Student: The target is Glycosyl transferase family 28 C-terminal domain-containing protein.
Target sequence: MIFVTVGTVQFNDLVKKIDEIAKSSKEEFLIQIGEGKYIPKHCKWFRFKVPLTEYFKKSKLVITHGGAGTLFECLNLGVRIIAVPNLGAKASHQLDLVYELDKAGYIIMSDLENLEKAIYDKKNLKEYVKVKCTIDKVIENFLNISSS
Starting binder sequence: MSEEEKFENLLIKEAKELGVNVNIFLGQYRQEEVYKEIMELAVEIKKRLDELDEDYSKIVKEAIAEGFKKGKPPKEVLEDAKELVEFLEELEKQ

A model of the two together, with the target as the first chain:
Amino acid sequence: MIFVTVGTVQFNDLVKKIDEIAKSSKEEFLIQIGEGKYIPKHCKWFRFKVPLTEYFKKSKLVITHGGAGTLFECLNLGVRIIAVPNLGAKASHQLDLVYELDKAGYIIMSDLENLEKAIYDKKNLKEYVKVKCTIDKVIENFLNISSS
Amino acid sequence: MSEEEKFENLLIKEAKELGVNVNIFLGQYRQEEVYKEIMELAVEIKKRLDELDEDYSKIVKEAIAEGFKKGKPPKEVLEDAKELVEFLEELEKQ
């Protein structure tokens, strides 16, 4: 199964593109369409569910708008990710995160034009390992604790 | 700059010292519910330590450092420290 999520907002262009791809694909697609008005004709869909964890676990590929929560949940589960940034969203930091994760080899960043190619790409991705923080040191510095 | 921003700047400094991508590192921690709780506890404790007697503040700081040496979870260390602050504030009123 390929799971697609736009989060809780609208991203009709992504939903339309996936619907077009699903029309002639052997893959099973499930789309969270959020507030979008476009209704898929060739794949199953829903608007809102919490949590999405079981959909991520069942999927060989997750396609997302690039929400940081979705990205890191999928990375921690070891699920293959394509991120299609919603450039209509006003959060430019989302694009920076997607770019850096792609550059580091953890995910595939795509636009709509290259999405079908990205879906069938067999590129090996790095396994994401959470970088352990010495949060103790950060707390001590913040509180001016001299034991550092 | 807010106290929350000051806390996050120290986290950014840690990422740079570790040689890791700051955007990935910070993005990772911001998604963890426990990170927000730790930051909020640290900010609260800082404000209350600034109002405590200097000797009492030192006691709290030493307790925090000792908790980290023992390998206690950071949230637990800060929750215990907050309780100690409350106790010492009460003593200060007497």
């Amino acid at each position: 199964m390929i799971f697609v999520t736009v989060g809780t907002v609208q991203f009709n262009d992504l939903v339309k593109k996936i619907d077009e791809i699903a029309k002639s694909s052997k893959e099973e697609f499930l789309i969270q369409i959020g507030e979008g008005k476009y209704i898929p004709k060739h794949c199953k869909w829903f608007r809102f569910k919490v949590p999405l964890t079981e959909y991520f676990k069942k999927s060989k590929l997750v396609i997302t708008h690039g929400g940081a929560g979705t990205l890191f949940e999928c990375l921690n589960l070891g699920v293959r990710i394509i991120a299609v940034p919603n450039l209509g969203a006003k959060a430019s930091h989302q694009l920076d995160l997607v770019y850096e994760l792609d550059k580091a080899g953890y995910i595939i960043m795509s636009d709509l034009e290259n999405l079908e190619k990205a879906i069938y790409d067999k590129k090996n991705l790095k396994e994401y390992v959470k970088v352990k923080c010495t949060i103790d040191k950060v707390i001590e510095n913040f509180l001016n604790i001299s034991s550092s | 700059m807010s106290e929350e921003e000051k806390f996050e700047n120290l986290l950014i400094k840690e990422a740079k010292e570790l040689g890791v991508n700051v955007n990935i590192f910070l993005g990772q921690y911001r998604q963890e519910e426990v990170y927000k709780e730790i930051m909020e506890l640290a900010v609260e404790i800082k404000k209350r330590l600034d109002e405590l007697d200097e000797d009492y503040s030192k006691i709290v700081k030493e307790a925090i450092a000792e908790g980290f040496k023992k390998g206690k979870p950071p949230k637990e260390v800060l929750e215990d420290a907050k309780e100690l602050v409350e106790f010492l504030e009460e003593l200060e009123k007497q």
Both the structures and the outcomes we discuss come from a structure prediction model, not from measurement, so real binding may differ. The first edit is N23L, in the binder's second helix. Asn23 rests against the target's Glu100. What happens when it becomes leucine?

Tutor: The mutant ranks better than the starting design and becomes the incumbent, so N23L is carried forward. In the model, Leu23 sits against the target's Asp96 instead of Glu100. An acidic neighbor doesn't obviously favor leucine, so the contacts alone don't explain the gain. One possible reason is that leucine suits a helix better than asparagine does.

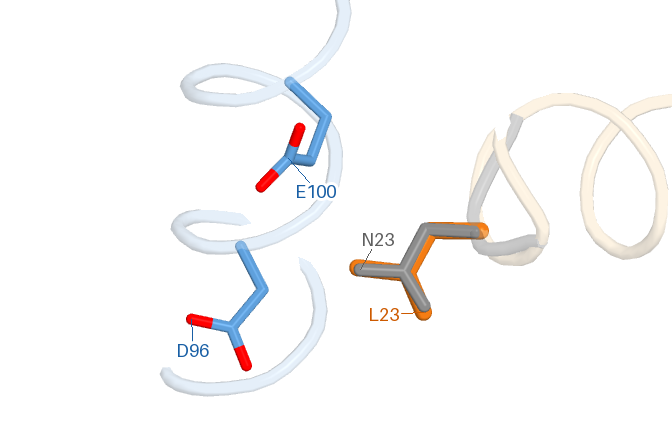
N23L in close-up, with the old side chain in gray, the new one in orange and the target's Asp96 and Glu100 in blue. These views use one predicted model apiece and draw its polar contacts as dashes; the description keeps to bonds found in a majority of the models.

Student: Next comes a double mutant, G27A + A65V. Gly27 is in helix 2, one turn after Leu23, and has only a slight contact with the target's Phe72. Ala65, in helix 4, grazes the target's Glu140 and Ile145. Do the two edits help together?

Tutor: The pair ranks level with the incumbent, which stays as it is. Ala27 now rests against the target's Phe72 and Leu97, and the binder's Leu23 also reaches Leu97. Val65 touches the same two residues as before, just as lightly. The added methyl at position 27 probably accounts for the new nonpolar contact there, but that contact brings no overall gain in this combination.

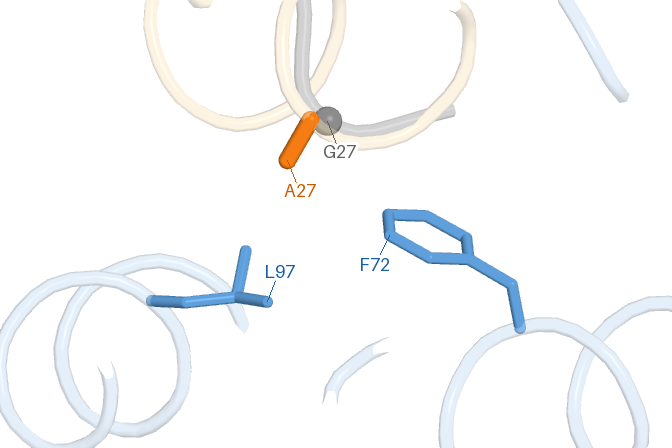
G27A in close-up, with the target's Phe72 and Leu97.

Student: G27A then returns with a different partner: G27A + V34N. Gly27 still has just that slight contact with Phe72, and Val34, in a loop, has no steady contact with the target. How does this mutant fare?

Tutor: This time the modelled interaction gets stronger, and both edits join N23L in the incumbent. Ala27 again meets the target's Phe72 and Leu97, and Leu23 again gains Leu97. Asn34 has no steady contact with the target, as was true of Val34.

Student: So is G27A responsible for the gain?

Tutor: We can't say. The same edit paired with A65V only ranked level, so V34N may help, or A65V may cost something. Neither G27A nor V34N was tried alone. If V34N does contribute, it may do so within the binder, since a polar side chain often suits an exposed loop.

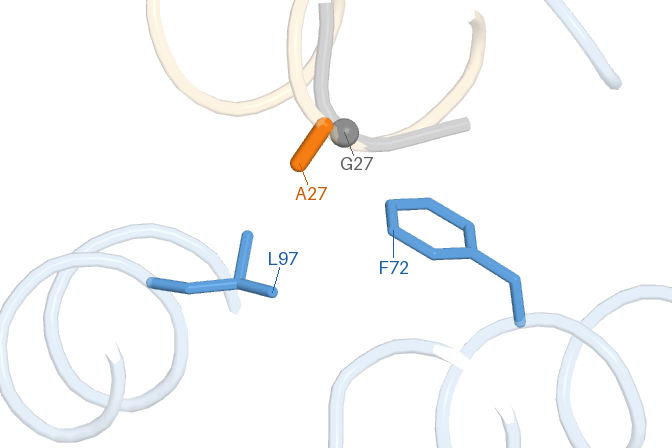
G27A in close-up, from the mutant that also carries V34N, with the target's Phe72 and Leu97.

Student: Now L11H + L78Q. Leu11, in helix 1, lies against the target's Val138, and Leu78, in helix 5, lies against Ile139. Both edits put polar side chains where there were nonpolar ones. What is the result?

Tutor: The mutant ranks far worse, and the incumbent stays. The model no longer places the binder reliably, so there are no new contacts to interpret. A likely reason is that polar groups are a poor match for the nonpolar Val138 and Ile139. Because the edits came together, the loss can't be assigned to either one.

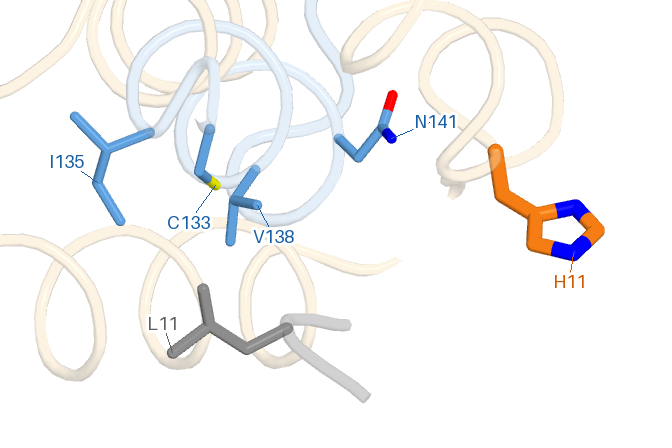
L11H in close-up, laid onto the earlier design's pose, with the target's Cys133, Ile135, Val138 and Asn141.

Student: V43I is a gentler change. Val43 is in helix 3, against the ring of the target's Phe142. Does one more carbon matter?

Tutor: Hardly: the mutant and the incumbent rank about equal, and the edit is not kept. Ile43 still rests on Phe142. Elsewhere, the binder's Glu14 gains a hydrogen bond to the target's Thr134, while Gln31 loses its contact with Gly69. Valine and isoleucine are both nonpolar and close in size, which probably explains the small effect.

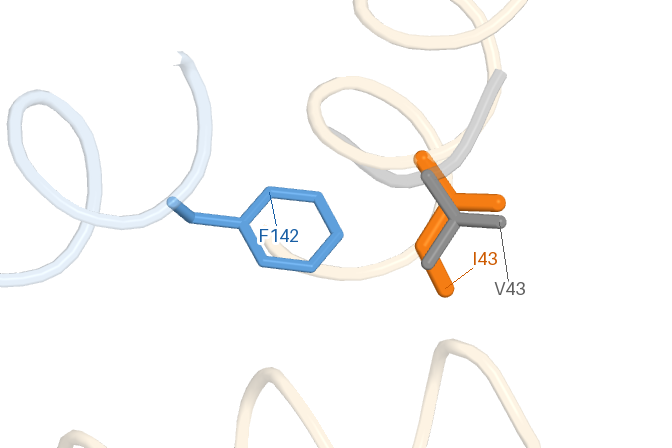
V43I in close-up, with the target's Phe142.

Student: What about F68W? Phe68, in helix 4, touches the target's Asp136, Ile139 and Glu140.

Tutor: No real change is predicted, so the incumbent keeps Phe68. Trp68 holds all three contacts and adds a hydrogen bond to Glu140. Glu14 again gains its bond to Thr134, but the binder's Leu11 loses Val138. Both side chains are large and aromatic, so either can plausibly fill this spot, and the extra hydrogen bond doesn't lift the ranking.

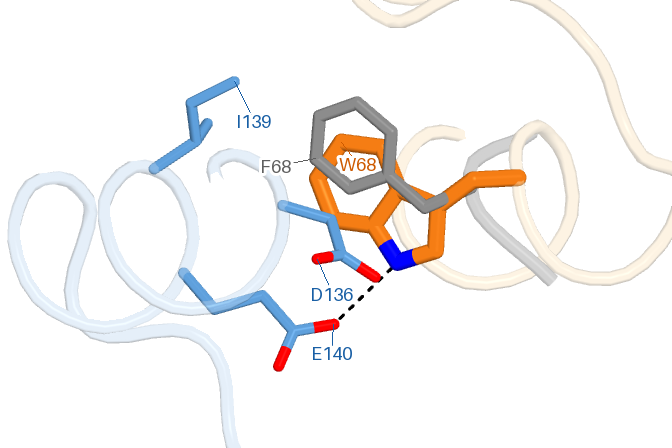
F68W in close-up, with the target's Asp136, Ile139 and Glu140.

Student: Q28L is next, back in helix 2. Gln28 touches the target's Phe72 and Lys130, and its side chain hydrogen-bonds to Tyr128 and to the backbone of Val131. Could leucine do as well here?

Tutor: It is computed to be strongly unfavorable, falling far below the incumbent, which keeps Gln28. Leu28 still touches Phe72 and Lys130, but both hydrogen bonds are gone, because leucine's side chain can't form them. That is the likeliest reason for the drop. The salt bridges from the binder's Glu14 and Glu17 to the target's Lys137 disappear as well, so the damage isn't confined to position 28.

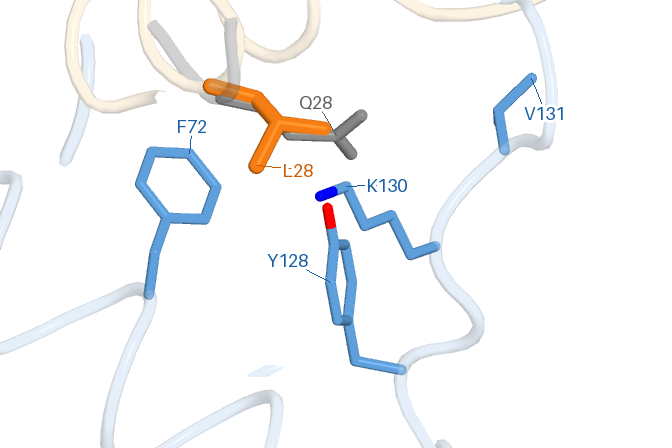
Q28L in close-up, with the target's Phe72, Tyr128, Lys130 and Val131.

Student: Three residues further on, Q31R changes another glutamine. Gln31 sits against the target's Ala68, Gly69 and Phe72, and its side chain hydrogen-bonds to the backbone of Gly69. What does arginine do there?

Tutor: It is predicted to diminish binding, so Gln31 stays in the incumbent. Arg31 still touches Ala68 and Gly69 but loses Phe72 and the hydrogen bond. Glu14 gains its bond to Thr134, without rescuing the mutant. Arginine is longer and positively charged, and none of the target residues listed here offers a negative charge to pair with it, which may be why it fits less well.

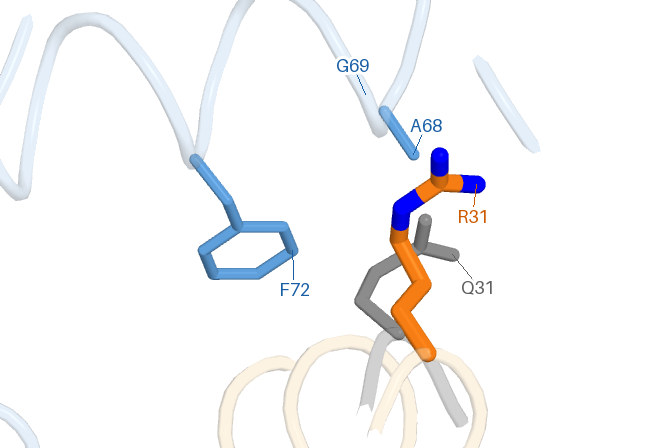
Q31R in close-up, with the target's Ala68, Gly69 and Phe72.

Student: E3W is near the start of helix 1. Glu3 makes only a faint contact with the target's Phe142. Does a large aromatic side chain do more?

Tutor: It makes a fuller contact, yet the mutant ranks about the same as the incumbent, and Glu3 stays. Trp3 now lies against Phe142, a reasonable match between two aromatic residues. Still, a better local contact isn't always a better design.

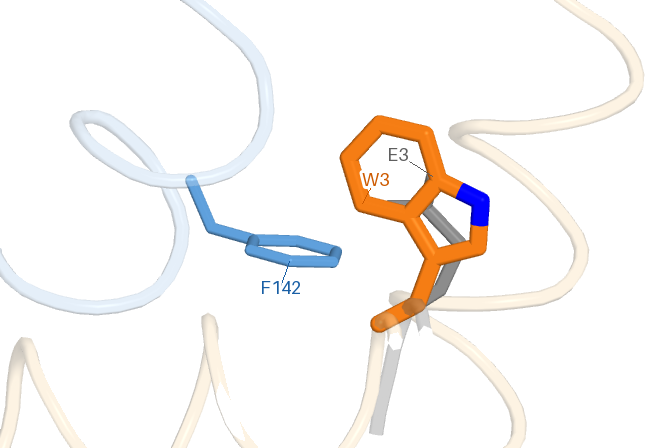
E3W in close-up, with the target's Phe142.

Student: L10M is also in helix 1. Leu10 touches the target's Asn141 and Phe142. How does methionine compare?

Tutor: The two are predicted to bind about equally well, and the incumbent is unchanged. Met10 keeps Phe142 but loses Asn141. Methionine is also nonpolar and similar in size, so it probably preserves most of what leucine offers.

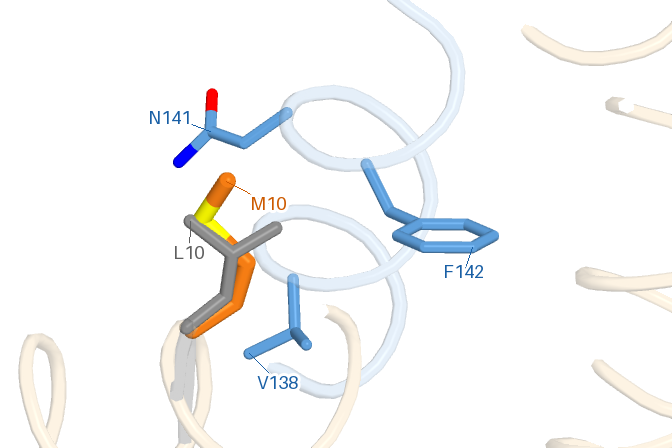
L10M in close-up, with the target's Val138, Asn141 and Phe142.

Student: L23N puts the original asparagine back at position 23, now with Ala27 and Asn34 present. Leu23 touches the target's Asp96 and Leu97. Does the residue still matter in this setting?

Tutor: It does: the modelled interaction gets weaker, and Leu23 stays. Asn23 has only a light contact with Glu100 and loses both Asp96 and Leu97. Glu14 gains its bond to Thr134 here too. Asparagine is smaller in reach and polar, so it is likely a poorer partner for the nonpolar Leu97. Leucine has now come out ahead of asparagine in both backgrounds.

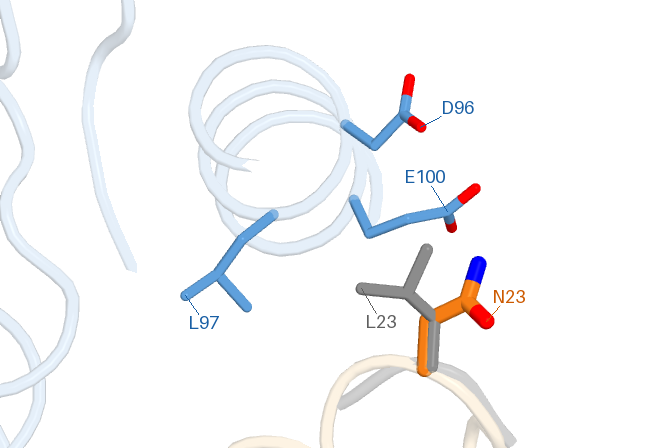
L23N in close-up, with the target's Asp96, Leu97 and Glu100.

Student: In helix 3, A42Y swaps a small residue for a large one. Ala42 lies against the target's Phe142. Can tyrosine stack up more contact?

Tutor: The mutant ranks far worse, so Ala42 is retained. Tyr42 still touches Phe142, but losses appear elsewhere: the salt bridges from Glu14 and Glu17 to Lys137, and the binder's Ile38 against Ile139. Tyrosine is probably too bulky for this position and disturbs the surrounding fit. Glu14's bond to Thr134 appears once more, and so far it has come only with level or worse rankings, so it is no sign of improvement.

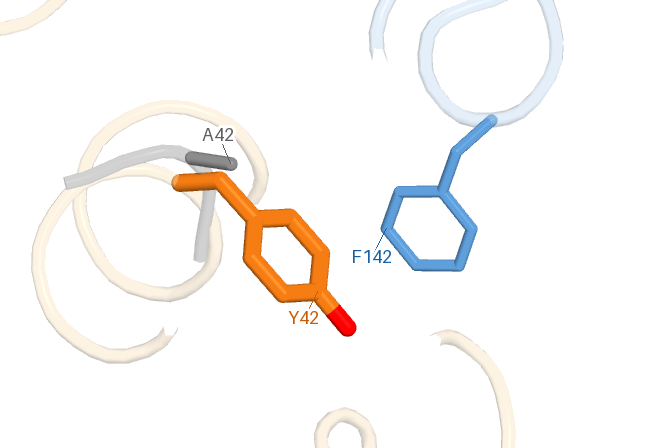
A42Y in close-up, with the target's Phe142.

Student: Y29Q returns to helix 2. Tyr29 touches the target's Cys133 and Ile135, and its side chain hydrogen-bonds to the backbone of Cys133. What happens with glutamine?

Tutor: The edit is predicted to boost binding, and the incumbent now carries Y29Q alongside N23L, G27A and V34N. Yet Gln29 keeps only the contact with Cys133, losing Ile135 and the hydrogen bond. The listed contacts don't explain the gain, so the reason is best left open.

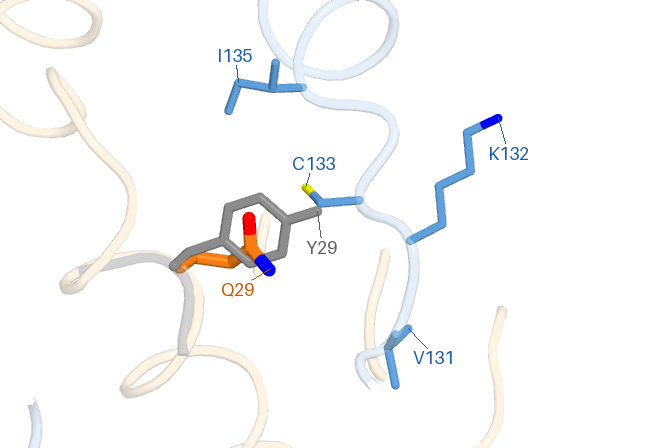
Y29Q in close-up, with the target's Val131, Lys132, Cys133 and Ile135.

Student: Then F25Y, also in helix 2. Phe25 rests on the target's Val131 and Cys133. Does adding a hydroxyl change anything?

Tutor: Very little: the mutant ranks alongside the incumbent, which keeps Phe25. Tyr25 touches the same two residues and gains no listed hydrogen bond. The aromatic ring common to both probably does most of the work.

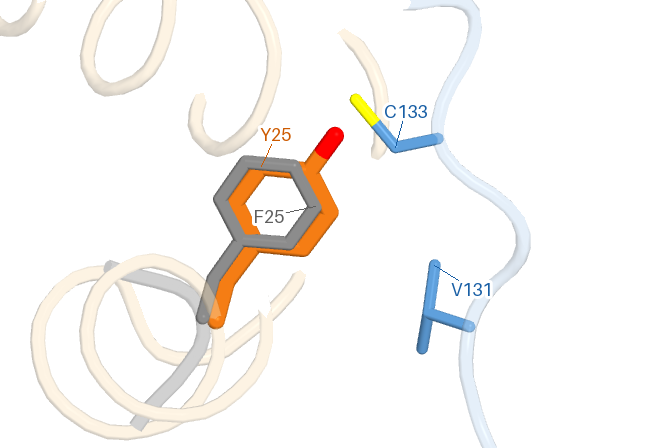
F25Y in close-up, with the target's Val131 and Cys133.

Student: E3F revisits position 3, where Glu3 has its faint contact with Phe142. Does phenylalanine differ from tryptophan there?

Tutor: Not noticeably. E3F also ranks level with the incumbent, and Glu3 stays. Phe3 rests against Phe142, as Trp3 did, so a second aromatic gains contact without a predicted benefit. This spot, near the end of the chain, may simply contribute little.

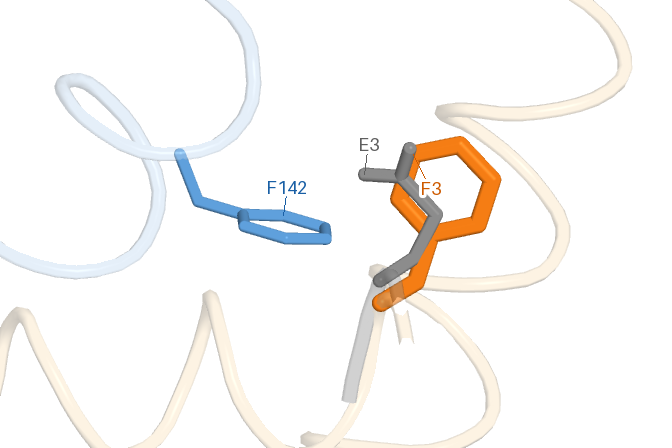
E3F in close-up, with the target's Phe142.

Student: That was the last edit. Which design is the overall best?

Tutor: It is the incumbent carrying N23L, G27A, V34N and Y29Q, which ranks far better than the starting design, with a confidently predicted interface.
Final binder sequence: MSEEEKFENLLIKEAKELGVNVLIFLAQQRQEENYKEIMELAVEIKKRLDELDEDYSKIVKEAIAEGFKKGKPPKEVLEDAKELVEFLEELEKQ

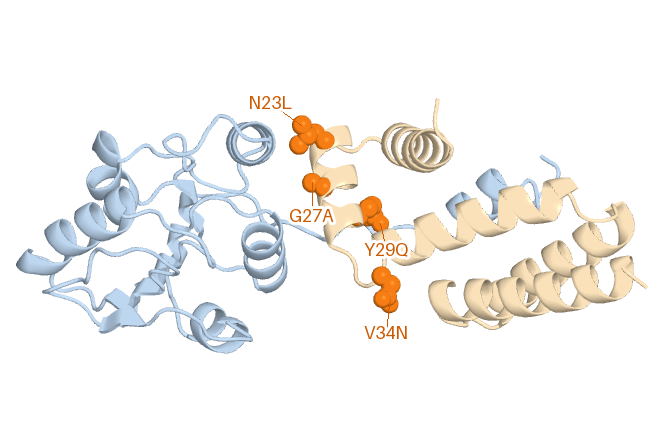
The whole final complex, with the target in pale blue, the binder in pale orange and the side chains that differ from the start as orange spheres.

Student: What, then, does this target want from a binder?

Tutor: The predictions favor a nonpolar surface facing the target's Ile135, Val138, Ile139 and Phe142. The binder's Phe7, Leu10, Leu11, Ile38, Val43 and Leu78 supply it. Similar nonpolar swaps at 10 and 43 are tolerated, but polar residues at 11 and 78 are best avoided, though those two were only tested together. Position 42 also faces Phe142 and favors a small alanine over tyrosine.

Helix 2 needs more specific side chains. Leucine is favored over asparagine at 23, near Asp96 and Leu97. Glutamine is favored at 28 and 31, where its side chain can hydrogen-bond as well as touch Phe72; leucine at 28 and arginine at 31 both lose hydrogen bonds. Glutamine also beats tyrosine at 29, for reasons the contacts don't show. Alanine at 27 adds contact with Phe72 and Leu97, but its own value remains uncertain, as does that of asparagine at 34.

Aromatic residues suit 25 and 68, while position 3 seems indifferent. Glu14 and Glu17 pair with the target's Lys137, and Glu32 with Lys130. These acids were never changed, but keeping them makes sense on charge grounds. Above all, the predictions warn against judging an edit by local contact alone: added contact at 3 brought no gain, and lost contact at 29 came with one.